# An antibody Fv against a Hyphomicrobiales DUF411 protein

The starting design was an antibody Fv set against loops and a short stretch of helix on a DUF411 domain-containing protein from Hyphomicrobiales. All structures and binding effects here were computed, not measured, and may be mistaken.

Target: MSVYKTPWCGCCEAWVEAMKDAGYAVTVQDLEDLTQIKKQAEVSPDLEGCHTAVLDGERQYVLEGHVPLDAIDKLLREEPDMRGIAAPGMPAGSLGMGDDSDAEYNVYAFTGSSADTPQLFYQAGRD

Starting design: VH: EVKLEESGGGLVQPGGSMKLSCVASGFDLKYAYVNWVRQSPEKGLEWVAEIAFGSKKPVTYYAESVKGRFTISSDKSKRSVYLQMNNLRAEDTGIYFCSLNKNGEDYWGQGTLVTVSS VL: QAVVTQESALTTSPGETVTLTCRSSTGAVTNLHFANWVQEKPDHLFTGLIGGTSNRTPGVPARFSGSLIGDKAALTITGAQTDDEAIYFCALRYKGSWVFGGGTKLTVL

Numbering runs sequentially along each chain. Binder residues are labelled heavy or light, and all others belong to the target.

Heavy Ala52, heavy Tyr61, light Phe34 and light Arg93 gathered around Trp8, while heavy Tyr31 lay against the helix at Gly10, Glu13 and Ala14. Light Asn31, light Asn55 and heavy Asn103 reached the loop running from Gly89 to Gly98.

## The helix and the light-chain loops

The first step changed heavy Tyr31 to Asn and light Lys95 to Tyr, giving a much poorer predicted binder. The variant could not be placed reliably on the target. Asparagine offers little of the broad surface that tyrosine had laid on the helix, and light 95 lost a positive charge beside Glu32. Either loss could have mattered.

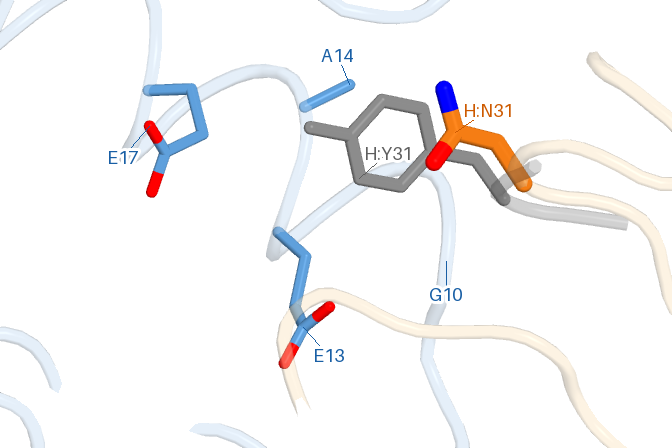
Heavy Tyr31 to Asn, overlaid on the earlier pose near Gly10, Glu13, Ala14 and Glu17, with the old side chain gray, the new one orange and target residues blue. In every panel, a dashed line is a polar contact in that particular model; the description keeps to bonds found in a majority of the models.

Changing light Asn31 to Glu and light Leu32 to Phe was expected to hurt badly, and left no dependable binding pose. The asparagine had hydrogen-bonded to the backbone of Glu48, so its replacement may have brought like charges together. The phenylalanine added bulk where leucine had rested on Lys38.

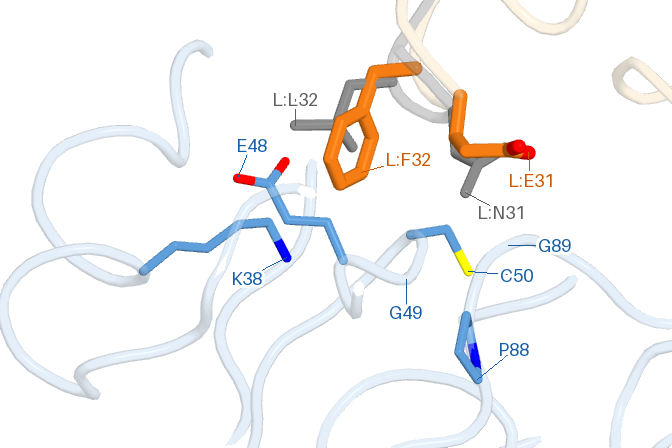
Light Asn31 to Glu and light Leu32 to Phe, with Lys38, Glu48, Cys50 and Gly89.

Light Gly52 to Asn with light Arg93 to Pro made a far poorer predicted binder, whose position was uncertain. The glycine had only grazed Met90, but the arginine had lain against Trp8. Proline lacks that reach and may also have distorted CDR-L3.

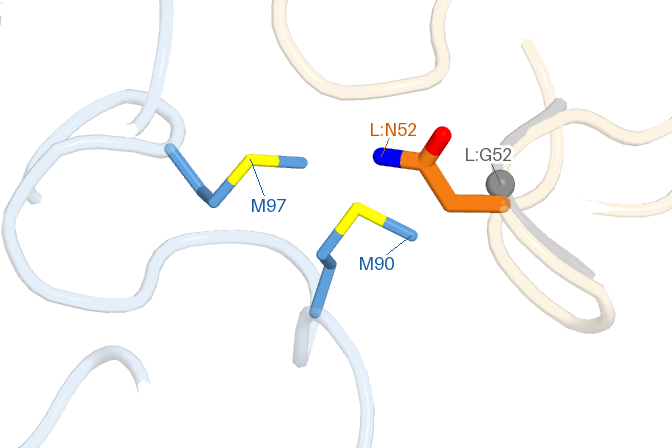
Light Gly52 to Asn, overlaid on the earlier pose beside Met90 and Met97.

Next came light Leu32 to Lys and light Asn55 to Ala, which were expected to hurt considerably. No convincing complex emerged. Lysine may have been repelled by Lys38, and alanine lacks the amide with which asparagine had bonded to the backbone of Met90 and Ala92.

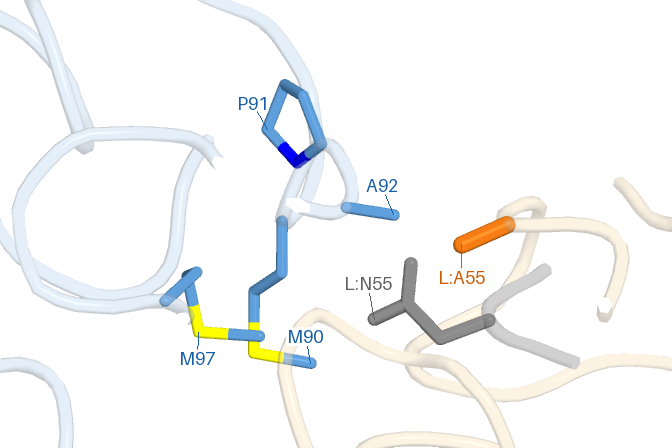
Light Asn55 to Ala, with Met90, Pro91, Ala92 and Met97.

Light Asn31 to His and light Gly52 to Ser produced a better predicted binder, which became the running best. Histidine gave up the hydrogen bond to Glu48 but covered Met90 as well as Gly89. Serine also settled against Met90, and heavy Asn103 gained packing on Gly98. A closer fit around this loop plausibly outweighed the lost bond.

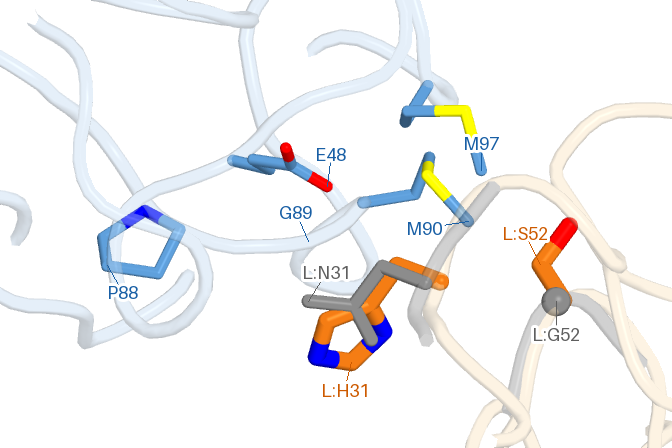
Light Asn31 to His and light Gly52 to Ser, with Glu48, Gly89, Met90 and Met97.

## Around Trp8, Cys50 and Met90

Heavy Tyr31 to Phe and heavy Tyr33 to Glu were expected to help, and both were carried forward. The phenylalanine left Gly10 and met Glu13, Ala14 and Glu17, keeping a ring on the helix. The glutamate preserved the hydrogen bond to the Gly10 backbone, where an exposed amide near the start of a helix can suit a carboxylate, but shed tyrosine's packing on Trp8, Cys9 and Gly10. Light Leu32 gained Leu34 and light Phe34 gained Cys9, while heavy Ala52 lost Trp8. These exchanges did not clearly explain the improvement.

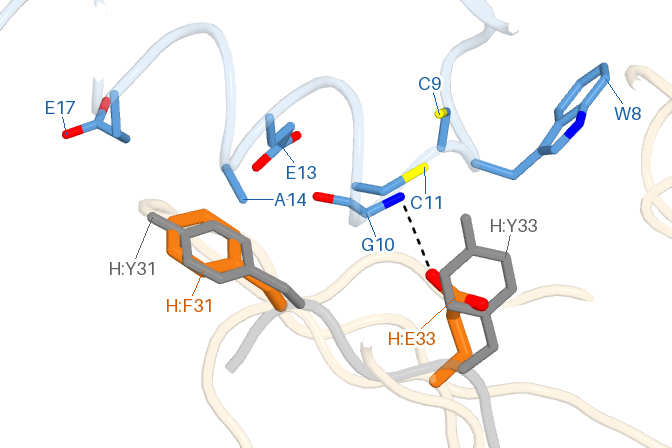
Heavy Tyr31 to Phe and heavy Tyr33 to Glu, with Trp8, Gly10, Glu13, Ala14 and Glu17.

With light Leu32 to Tyr and light Gly96 to Tyr, the design was a poorer predicted binder than the running best. Light Tyr32 traded packing on Leu34 and Cys50 for Lys38, and hydrogen-bonded to Glu48 and the Gly49 backbone. Light Tyr96 pressed on Trp8 and Glu32 and bonded to the latter, where glycine had hardly touched the target. However, heavy Glu33 lost its Gly10 bond, heavy Tyr61 left Trp8 and light His31 left Met90. The added rings may have won their contacts by unsettling the existing fit.

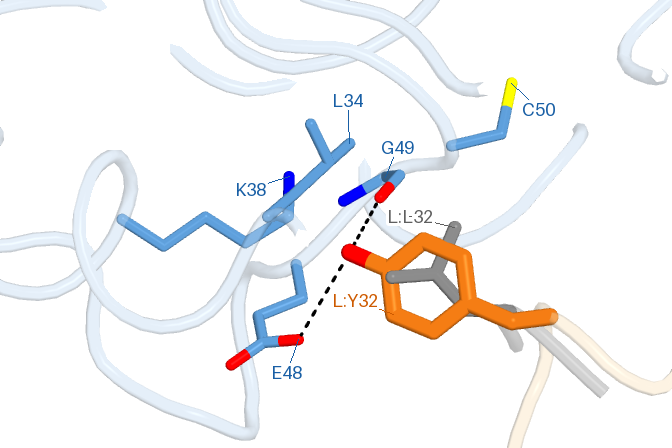
Light Leu32 to Tyr, with Leu34, Lys38, Glu48, Gly49 and Cys50.

Substituting light Ser52 to Asp and light Asn55 to Arg was expected to hurt severely. Aspartate touched Met97 as well as Met90, but methionines offer little compensation for burying a charge. Arginine stayed against Ala92 and lost the hydrogen bond to the Met90 backbone.

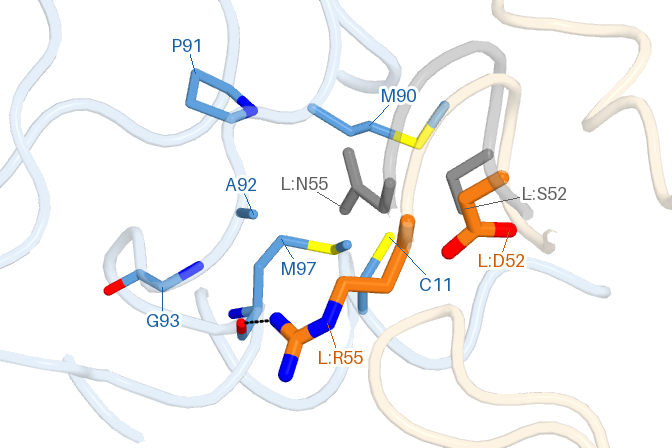
Light Ser52 to Asp and light Asn55 to Arg, with Met90, Ala92 and Met97.

A step combining heavy Phe31 to Trp and heavy Glu33 to Arg yielded a much poorer predicted binder with no trustworthy pose. Tryptophan may have been too wide for the seat on the helix, and arginine cannot accept a hydrogen bond from a backbone amide as glutamate can.

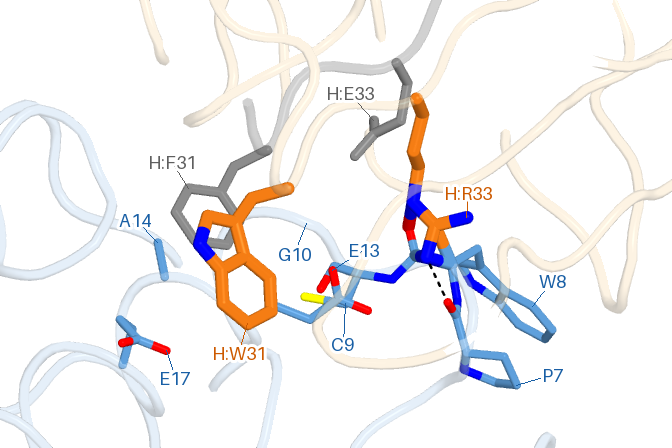
Heavy Phe31 to Trp and heavy Glu33 to Arg, with Trp8, Gly10, Glu13, Ala14 and Glu17.

Heavy Gly104 to Leu, paired with light Arg93 to Gln, was expected to do substantial harm. The variant's placement was unresolved. Leucine may have crowded CDR-H3 where glycine had just brushed Met97, and glutamine lacks the flat, charged group that suits arginine to a tryptophan neighbour.

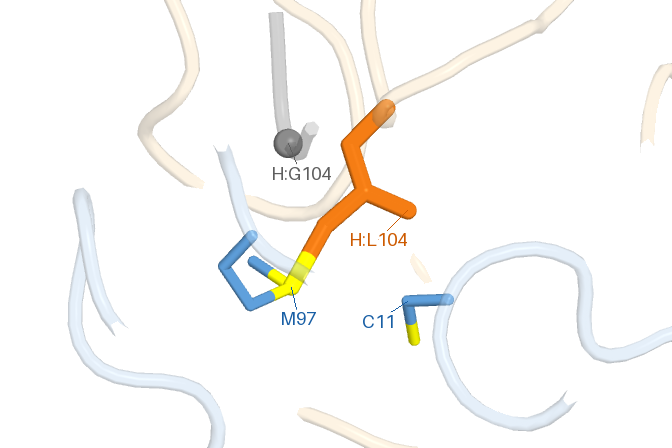
Heavy Gly104 to Leu, with Cys11 and Met97.

Returning heavy Glu33 to Tyr while changing light Phe34 to Val gave a far poorer predicted binder. Tyrosine packed on Trp8 and Cys9 and bonded to the backbone of Trp8 and Gly10. Valine, though, kept only Met90, losing Cys9 and Cys50, and light His31 and light Lys95 slipped off Met90 and Trp8 respectively. Since earlier designs had accommodated heavy Tyr33, the missing ring at light 34 seemed the likelier cause.

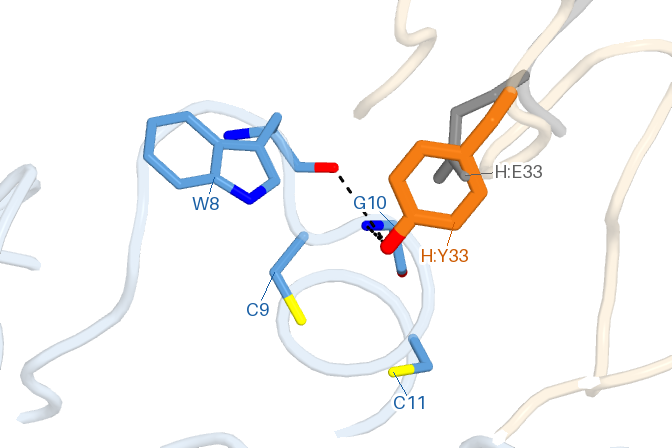
Heavy Glu33 to Tyr, with Trp8, Cys9, Gly10 and Cys11.

## The CDR2 loops and the Trp8 region

Heavy Ser55 to Gly and light Asn55 to Val were expected to hurt greatly. The binder shifted, and neither new residue held a stable contact. The serine had touched Glu17 and bonded to Glu13 through its backbone, while the asparagine had held the Met90 backbone and Ala92. A more flexible CDR-H2 and the loss of the amide may have loosened both chains.

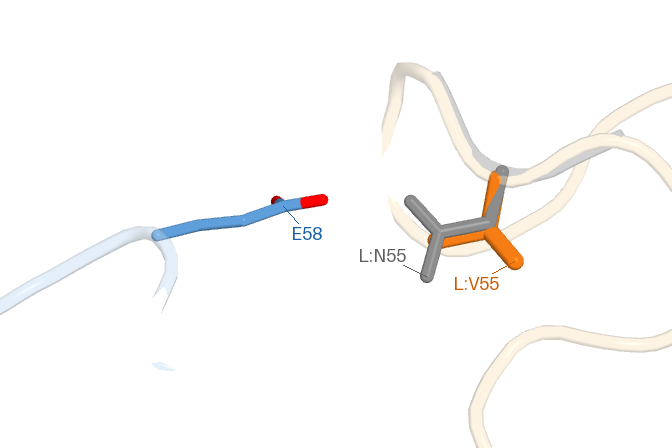
Light Asn55 to Val near Glu58, with the old binder overlaid on the new pose.

Light Phe34 to Tyr and light Gly96 to Leu made a better predicted binder and were adopted as the running best. Tyrosine retained Cys50 and Met90 and exchanged Cys9 for Trp8, while leucine rested on Glu32. Heavy Glu33 and heavy Ala52 also closed on Trp8, and heavy Phe31 reached Gly10. Fuller enclosure of Trp8 may have outweighed the contacts lost between heavy Ser55 and Glu17, light His31 and Met90, and light Leu32 and Leu34.

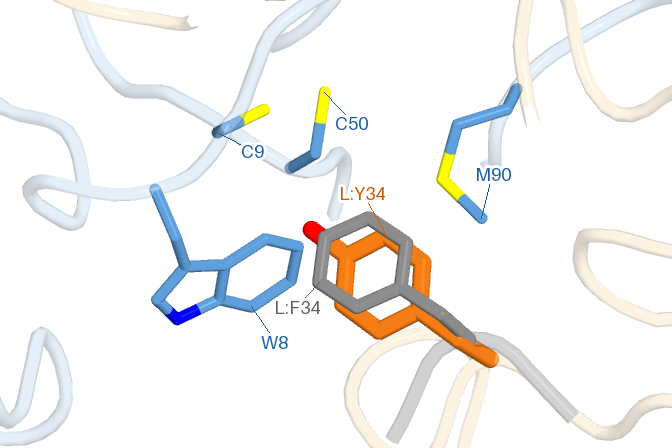
Light Phe34 to Tyr, with Trp8, Cys9, Cys50 and Met90.

Heavy Gly54 to Gln together with heavy Val59 to Ile was expected to hurt markedly. Glycine's backbone bond to Lys5 and valine's packing on Pro7 and Trp8 disappeared as the binder moved. Heavy Glu33 and heavy Ala52 also left Trp8, and the Gly10 bond broke. CDR-H2 perhaps had no room for the added bulk, or needed glycine's backbone freedom.

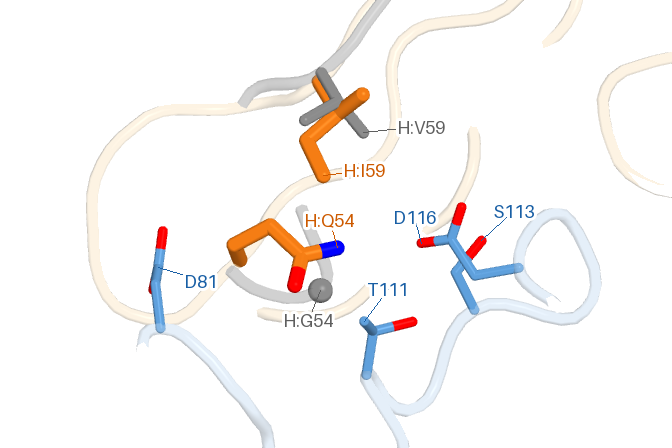
Heavy Gly54 to Gln and heavy Val59 to Ile, with the old binder overlaid on the new pose and Asp81, Thr111, Ser113 and Asp116 drawn.

## The whole interface

The best design overall carried heavy Phe31 and Glu33 with light His31, Tyr34, Ser52 and Leu96. It was a far better predicted binder than the start, with a confidently modelled interface.

Final design: VH: EVKLEESGGGLVQPGGSMKLSCVASGFDLKFAEVNWVRQSPEKGLEWVAEIAFGSKKPVTYYAESVKGRFTISSDKSKRSVYLQMNNLRAEDTGIYFCSLNKNGEDYWGQGTLVTVSS VL: QAVVTQESALTTSPGETVTLTCRSSTGAVTHLHYANWVQEKPDHLFTGLIGSTSNRTPGVPARFSGSLIGDKAALTITGAQTDDEAIYFCALRYKLSWVFGGGTKLTVL

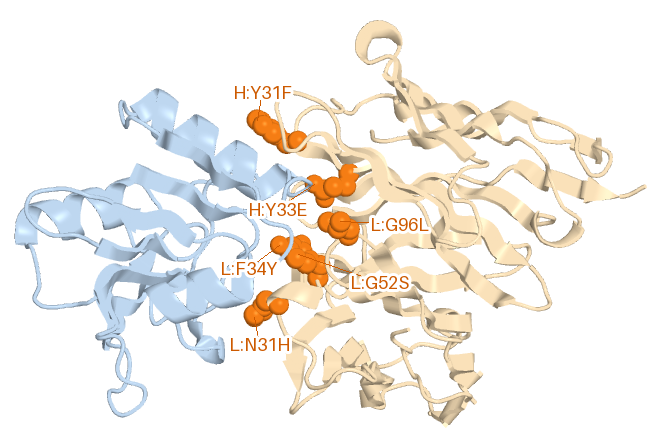
The final complex, with the target pale blue, the binder pale orange and side chains that differ from the start as orange spheres.

Because substitutions came in pairs, preferences at single positions remain inferences. The predictions favor enclosing Trp8 from both chains, using heavy Ala52, Val59 and Tyr61, light Arg93, and an aromatic ring at light 34 that also spans Cys50 and Met90. On the helix, they favor phenylalanine at heavy 31 and a hydrogen-bond partner for the Gly10 backbone, such as glutamate, at heavy 33.

Along the Gly89 to Gly98 loop, the preferred residues are histidine at light 31, a small neutral serine at light 52, and asparagines at light 55 and heavy 103 that bond to the backbone. At the edges, the predictions favor leucine at light 32 and light 96, light Lys95 in a salt bridge with Asp33, and heavy Gly54 and Ser55 bonding to Lys5.

They argue against charge beside the methionines, added bulk in CDR-H2 or at heavy 104, and removing light Asn55, light Arg93 or the ring at light 34. New hydrogen bonds at the edge appear to be a poor trade if they cost the fit around Trp8 and Gly10.